Nanobody designs against the stress-induced morphogen from Sphingomonas

The target is a stress-induced morphogen from Sphingomonas, and the sequence used here may be only one domain of it. The binder is a nanobody (VHH), numbered sequentially along the chain shown.

Target sequence: MAMTEADITAMIVAAIPDAVVHITDLAGDGDHYAATVTAESFRGQSRIAQQRRVYDALGGRMGGVLHALQLKTGVPTS

Starting nanobody: DVQLVESGGGLVQPGGSLRLSCAASESIAHINAMAWYRQGPGEQRELVAVISSVRRAHYADSVKGRFTISRDNAKNMVYLLMSNLRPEDTAVYYCNRVFGGPWGQGTQVTVSS

In silico complex, binder last:
């Protein structure tokens, strides 16, 4: 079942409520996405730990999500 | 379990506005994400808006700029302010935790002349 950008955002914020999420549907196909997720609660965590939290929030619902999602994480600059 | 009761639906003309309310039986302050969904005739239920516990809101493209989700944790309420309504917004609207269940009865919104 295809997921919308809104669905993906909802899953992330349900797990990481302070997240700011920007998502692009890379091919317009509802299957390949790029996401940038920033959260203050990422502060002090490694990039790998931050990304693991986002992937865990998606719970495998993206199917082999690692290759279908281009993910950037970080802390807010402001 | 928390019961959620939707209200505020009705019949409106195109271009009109409605405010939907979602009353919770218990505190929602600890719920990370609350959402509004809708299901039109013959369609699957779709998410239209989500609001986090820190009051960050996100919207489906079809409603951006027209709908506003909010939450009032003191009153255990979630709201959906709908503006510039179109016939395609006609649906039963449901409030829930993100990926929660079971679904309530919903509130019908009908946009028609």
């Amino acid at each position: 079942m295809a997921m919308t950008e809104a669905d993906i955002t909802a899953m992330i914020v349900a797990a990481i409520p302070d997240a700011v999420v920007h998502i692009t549907d890379l091919a317009g196909d509802g299957d390949h996405y790029a996401a940038t997720v920033t959260a203050e609660s990422f502060r002090g965590q490694s990039r790998i730990a931050q990304q693991r939290r986002v992937y865990d929030a998606l719970g495998g619902r993206m199917g082999g999500v690692l290759h279908a999602l281009q993910l950037k994480t970080g802390v807010p600059t402001s | 379990d928390v019961q959620l009761v939707e209200s505020g639906g009705g019949l409106v003309q195109p271009g009109g506005s409605l405010r939907l309310s979602c009353a919770a039986s218990e505190s929602i302050a600890h719920i990370n994400a609350m959402a509004w969904y809708r299901q039109g005739p013959g369609e699957q239920r779709e998410l239209v808006a989500v609001i986090s516990s820190v009051r960050r809101a996100h919207y489906a493209d079809s409603v951006k700029g027209r709908f506003t989700i909010s939450r009032d944790n003191a009153k255990n309420m979630v709201y959906l302010l709908m503006s510039n309504l179109r016939p395609e917004d006609t649906a039963v609207y449901y409030c829930n935790r993100v990926f929660g269940g079971p679904w309530g009865q919903g509130t019908q919104v009908t946009v028609s002349s």

The site is mostly a helix lined with small and greasy residues (A6, T9, A10, M11, V13, A14). Next to it are a loop with P17 and D18 and a strand with V20 and V21. E5 and D7 add negative charge at one end. In the starting model, the nanobody's N32 and A33 (CDR1) lay against the end of the helix around A14, and N32 also hydrogen-bonded to the backbone there. V50, S52, V54, R56 and H58 (CDR2) ran from the helix across to the loop and strand, while V98 and F99 (CDR3) covered A10, A14 and M11.

Structures and outcomes alike were computed, not measured: the effects described here are plausible predictions from a structural model, and none has been verified. Each design was made from the running best and compared with it.

1. Design 1 made one change to the starting nanobody, V50L in CDR2. It scored below the start, which stayed the running best. V50 had rested on the target's A10; L50 still did, and also reached T9 and V13. The wider contact therefore doesn't explain the result. One possibility is that the longer side chain fitted less comfortably against this closely packed stretch of helix.

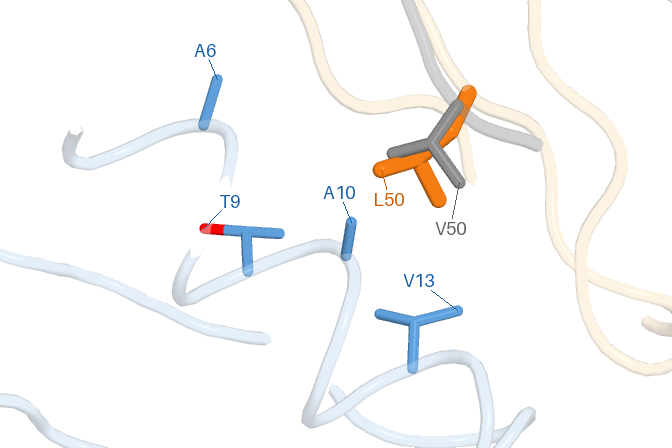
V50L beside target residues A6, T9, A10 and V13, with the old side chain in gray, the new one in orange and the target in blue. Throughout, dashed lines are the polar contacts of just the one model drawn; some don't hold up in repeat predictions, and the text doesn't count them.

2. Design 2 made one change to the starting nanobody, V54F in CDR2. It scored above the start and became the running best. V54 had touched only D18 in the target's loop, whereas F54 lay against both P17 and D18. The likely reason is size and aromaticity: a flat, greasy ring can cover a proline better than a short valine can.

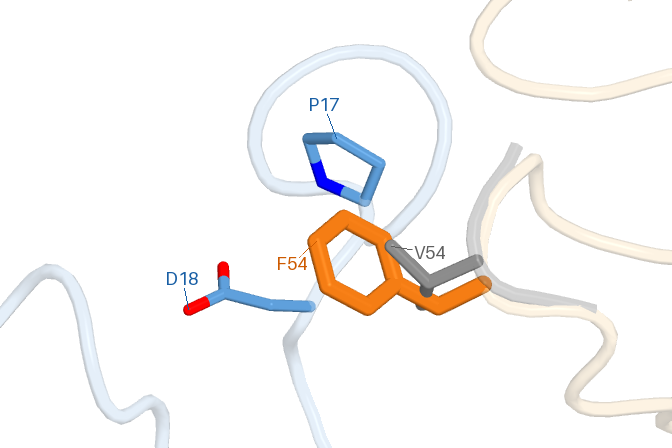
V54F beside target residues P17 and D18.

3. Design 3 made two CDR2 changes to the running best, V50I/F54H. It scored far below, and the running best was kept. I50 held A10 and added T9, H54 still touched P17 and D18, and the binder's Q44 picked up M1. Nothing in these contacts accounts for so large a drop. Histidine is more polar than phenylalanine, which may suit the proline less, but the pair was not separated.

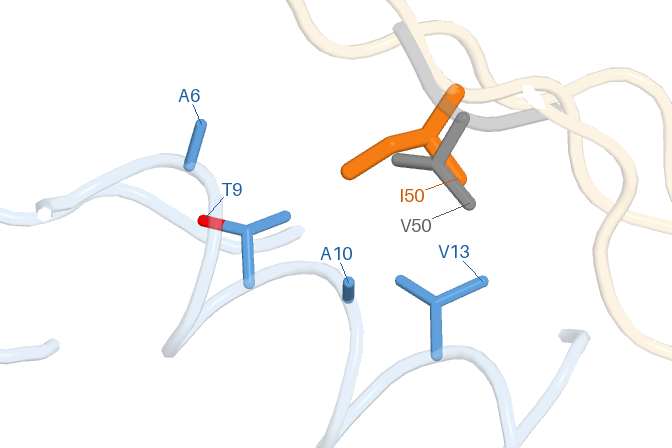
V50I, from the V50I/F54H design, beside target residues A6, T9, A10 and V13.

4. Design 4 made one change to the running best, N32W in CDR1. It is expected to hurt badly, so the running best stood. N32 had hydrogen-bonded through its side chain to the backbone of A14 while packing against A14 and P17. The model could not place W32 with confidence, so its contacts can't be read. Tryptophan is much larger and lacks asparagine's amide group, and either difference could be to blame.

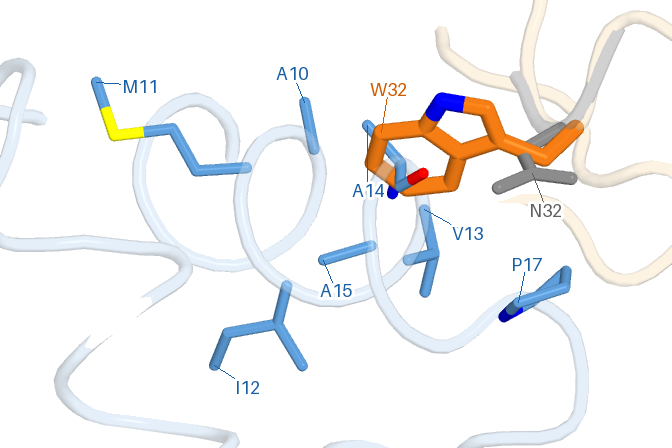
N32W laid onto the earlier design's pose, near target residues A10, M11, V13, A14 and P17.

5. Design 5 made two CDR2 changes to the running best, S52I/F54L. It scored far below and was not carried forward. S52 had packed on P17 and hydrogen-bonded to its backbone, next to F54 on P17 and D18. Neither new side chain was placed reliably. Isoleucine cannot make the hydrogen bond that serine made, which probably mattered, though this design can't divide the loss between the two changes.

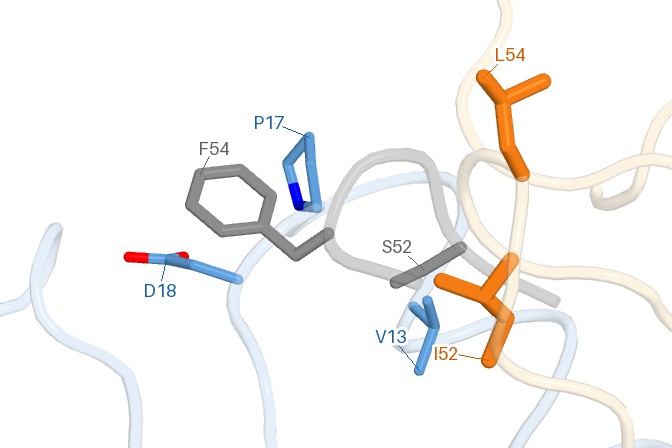
S52I/F54L near target residues V13, P17 and D18.

6. Design 6 made one change to the running best, S52D in CDR2. It fell far below, leaving the running best in place. The serine's contact and hydrogen bond at P17 were the features at stake, and the model gave no trustworthy position for D52. Aspartate replaces a small, neutral hydroxyl with a negative charge, and the target's own acidic D18 follows P17 directly, so repulsion is a reasonable guess.

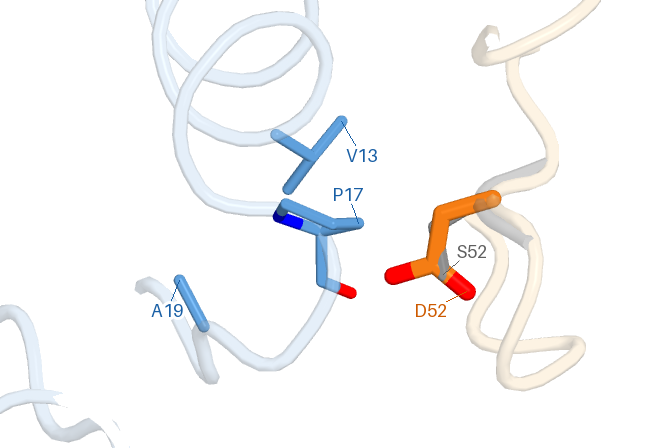
S52D laid onto the earlier design's pose, near target residues V13, P17 and A19.

7. Design 7 made two changes to the running best, A33M in CDR1 and S53T in CDR2. The pair is expected to hurt severely, and the running best was unchanged. A33 had sat against V13 and A14, while S53 made only glancing contact with P17. The arrangement of the new side chains was too uncertain to interpret. Methionine is far bulkier than alanine and may have been too large for the space beside the helix, but the changes were not tested apart.

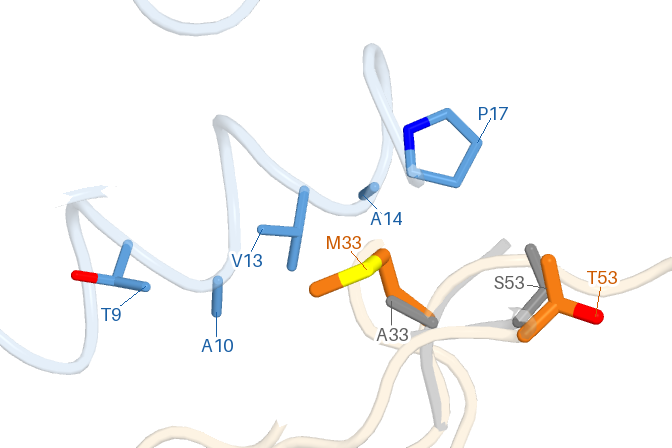
A33M/S53T laid onto the earlier design's pose, near target residues T9, A10, V13, A14 and P17.

8. Design 8 made two neighboring CDR2 changes to the running best, H58Y/Y59S. It scored above and became the new running best. H58 had packed on T9 alone; Y58 kept T9, added V21 on the strand, and hydrogen-bonded through its side chain to the backbone of V21. Y59 had only grazed A6, and S59 made no lasting contact. Tyrosine, with both an aromatic ring and a hydroxyl, plausibly suits this mixed surface, although the gain belongs to the pair.

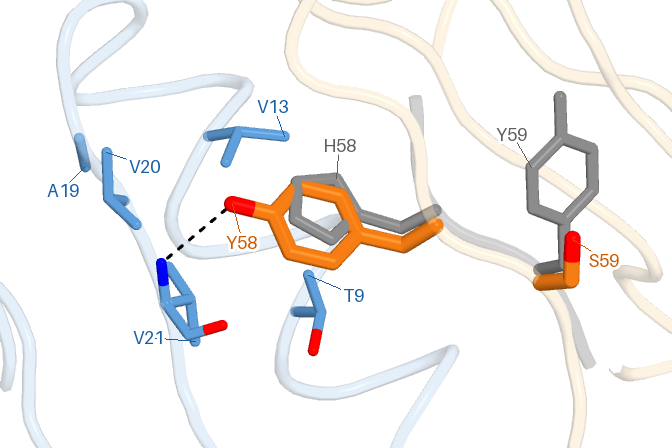
H58Y/Y59S beside target residues T9, V13, A19, V20 and V21.

9. Design 9 made two changes to the running best, A33Y in CDR1 and F54P in CDR2. It scored far below, so the running best carried on. A33 had lain against V13 and A14, and F54 against P17 and D18; the model was unsure where either replacement would go. The pair put a large ring in place of a small alanine and removed the ring at 54. Either could plausibly hurt, and the result doesn't say which did.

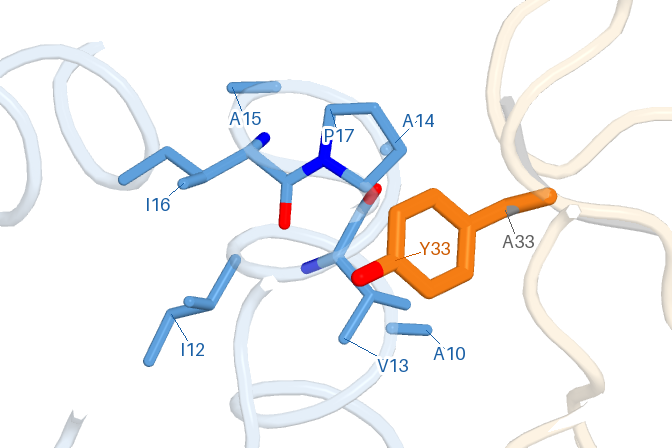
A33Y, from the A33Y/F54P design, laid onto the earlier design's pose near target residues A10, V13, A14 and P17.

10. Design 10 made two changes to the running best, Y58W in CDR2 and V98I in CDR3. It scored below, and the running best was kept. W58 held T9, V21 and the hydrogen bond to the V21 backbone, and added V13 and V20. I98 stayed on A10 and A14, and the binder's R56 gained a hydrogen bond to the backbone of D18. However, S52 lost its packing on V13 and P17. The larger tryptophan may have displaced its neighbors, which would make this a poor trade.

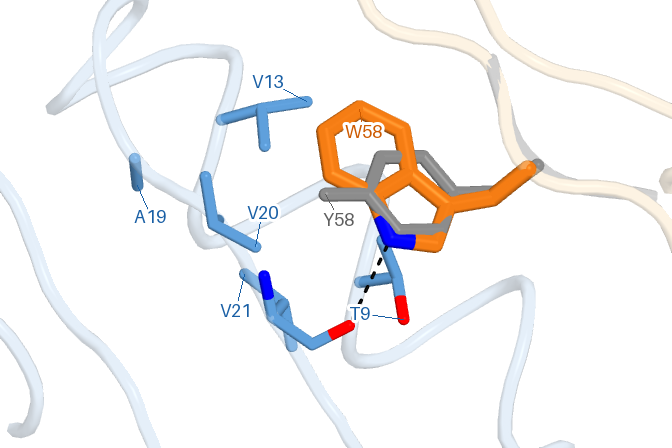
Y58W, from the Y58W/V98I design, beside target residues T9, V13, A19, V20 and V21.

11. Design 11 made two changes to the running best, N32I in CDR1 and R56M in CDR2. It is expected to hurt greatly, and the running best remained. I32 still packed on A14 and P17 but lost the hydrogen bond to the A14 backbone. M56 kept V20 and added D18. Nearby, V50 and Y58 gained contact with V13 while A33 lost it. The missing hydrogen bond is the clearest suspect, since isoleucine has no polar group to replace it, but R56M can't be ruled out.

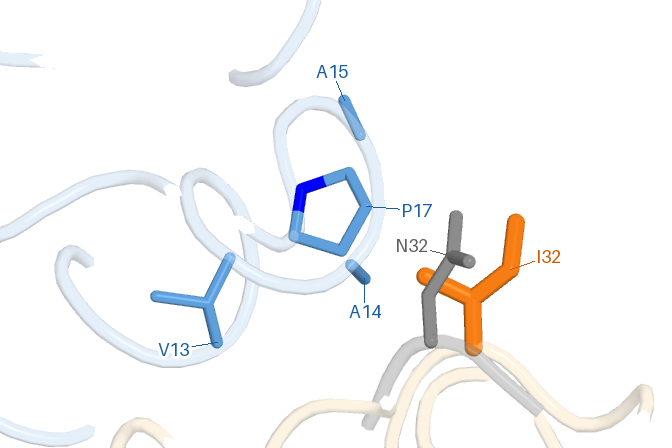
N32I, from the N32I/R56M design, beside target residues V13, A14, A15 and P17.

12. Design 12 made one change to the running best, F54L in CDR2. It scored below, so F54 was retained. L54 still touched P17 and D18, but the binder's S52 no longer packed on V13. Leucine is greasy but not aromatic, so it probably covered the proline less well than the ring had.

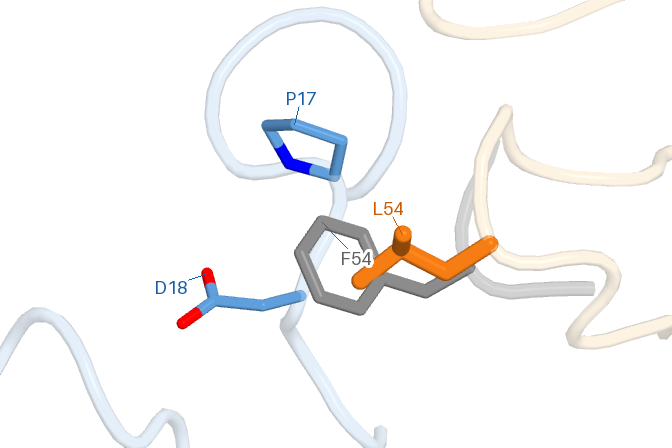
F54L beside target residues P17 and D18.

13. Design 13 made two changes to the running best, N32Y in CDR1 and F54G in CDR2. It landed far below and was dropped. At stake were N32's hydrogen bond and packing at A14 and F54's cover over P17 and D18. No dependable placement emerged for either new residue. Glycine has no side chain with which to replace the ring, and tyrosine is bulkier than asparagine, so both changes are suspects.

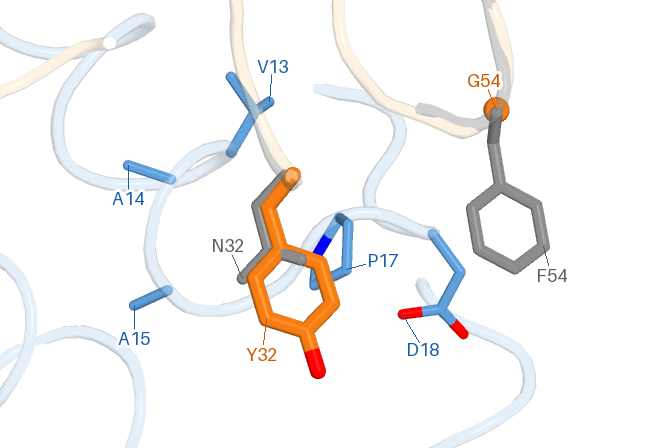
N32Y/F54G laid onto the earlier design's pose, near target residues V13, A14, A15, P17 and D18.

14. Design 14 made two CDR2 changes to the running best, S52G/F54G. It scored far below, and the running best held. S52 had packed on V13 and P17 and hydrogen-bonded to the P17 backbone, while F54 covered P17 and D18. The modelled positions after the change were not reliable. With both side chains gone, that hydrogen bond and greasy cover could not be made as before, which probably explains much of the drop.

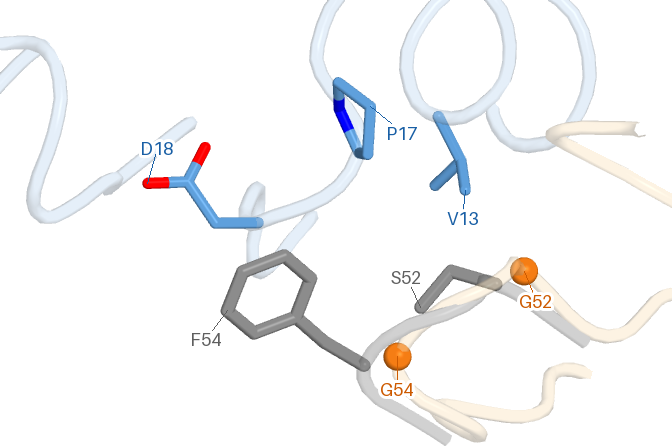
S52G/F54G near target residues V13, P17 and D18.

15. Design 15 made two changes to the running best, N32W in CDR1 and S59E in CDR2. It is expected to hurt badly, and the running best was not replaced. N32 had held A14 and P17, whereas S59 had no lasting contact to lose. Neither new side chain could be located with confidence. N32W alone had already scored far below an earlier running best, so tryptophan's bulk and missing amide are likely contributors; the effect of S59E remains unknown.

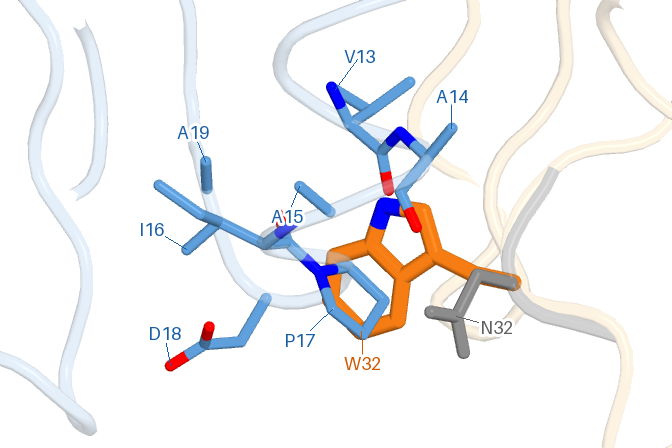
N32W, from the N32W/S59E design, laid onto the earlier design's pose near target residues V13, A14, A15, P17 and D18.

16. Design 16 made one change to the running best, S52I in CDR2. It scored far below, and S52 stayed. The serine had packed on V13 and P17 and hydrogen-bonded to the P17 backbone; I52 had no clear place in the model. Isoleucine is bulkier and has no hydroxyl, so losing the hydrogen bond is the simplest explanation.

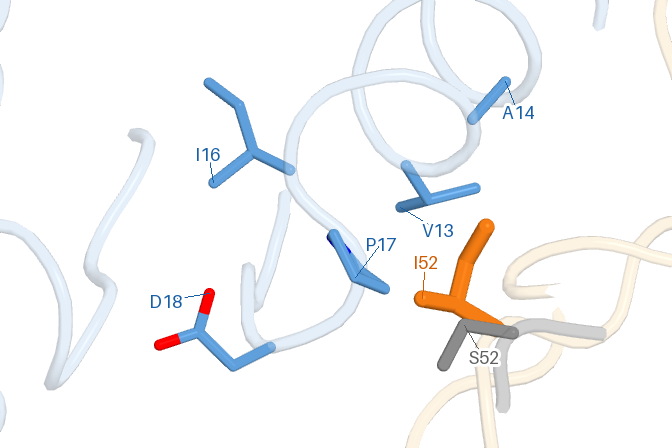
S52I laid onto the earlier design's pose, near target residues V13, A14, P17 and D18.

The overall best was design 8, which carries V54F/H58Y/Y59S relative to the start. It is predicted to be far better than the starting nanobody, with moderate confidence in its modelled interface.

Final nanobody: DVQLVESGGGLVQPGGSLRLSCAASESIAHINAMAWYRQGPGEQRELVAVISSFRRAYSADSVKGRFTISRDNAKNMVYLLMSNLRPEDTAVYYCNRVFGGPWGQGTQVTVSS

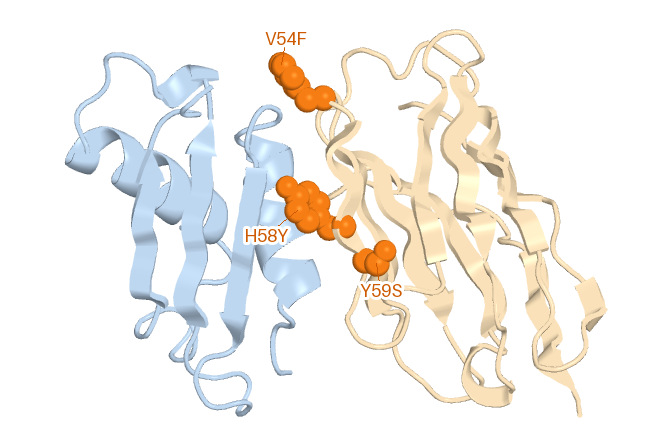
The whole final complex, with the target in pale blue, the binder in pale orange, and the side chains that differ from the start as orange spheres.

What this target wants from a binder

The predictions favor a small polar side chain at binder positions 32 and 52, where N32 and S52 hydrogen-bond to the target's backbone at A14 and P17. At 52, isoleucine and aspartate each hurt badly on their own, and glycine did so alongside F54G. At 32, tryptophan hurt badly alone; isoleucine and tyrosine did so only in pairs.

Position 54 favors a large aromatic side chain over P17 and D18. Phenylalanine beat both valine and leucine in single changes; histidine, proline and glycine appeared only in losing pairs. Position 58 seems to favor tyrosine, which reaches T9 and V21, but its gain came together with Y59S, and tryptophan was tried only with V98I.

Against the helix, the predictions lean toward compact side chains. V50 outscored leucine directly, and isoleucine lost in a pair. A33 is probably best left small, though methionine and tyrosine were never tested alone there. V98 also packs on the helix, but the evidence for keeping it over isoleucine is weak.

The things to avoid are extra bulk at 50, loss of the polar groups at 32 and 52, and a negative charge at 52. More contact was not a reliable guide, since V50L touched more of the target and still scored lower. Two features remain untested: F99, which packs on M11 and A14, and D61, whose negative charge sits close to the target's E5.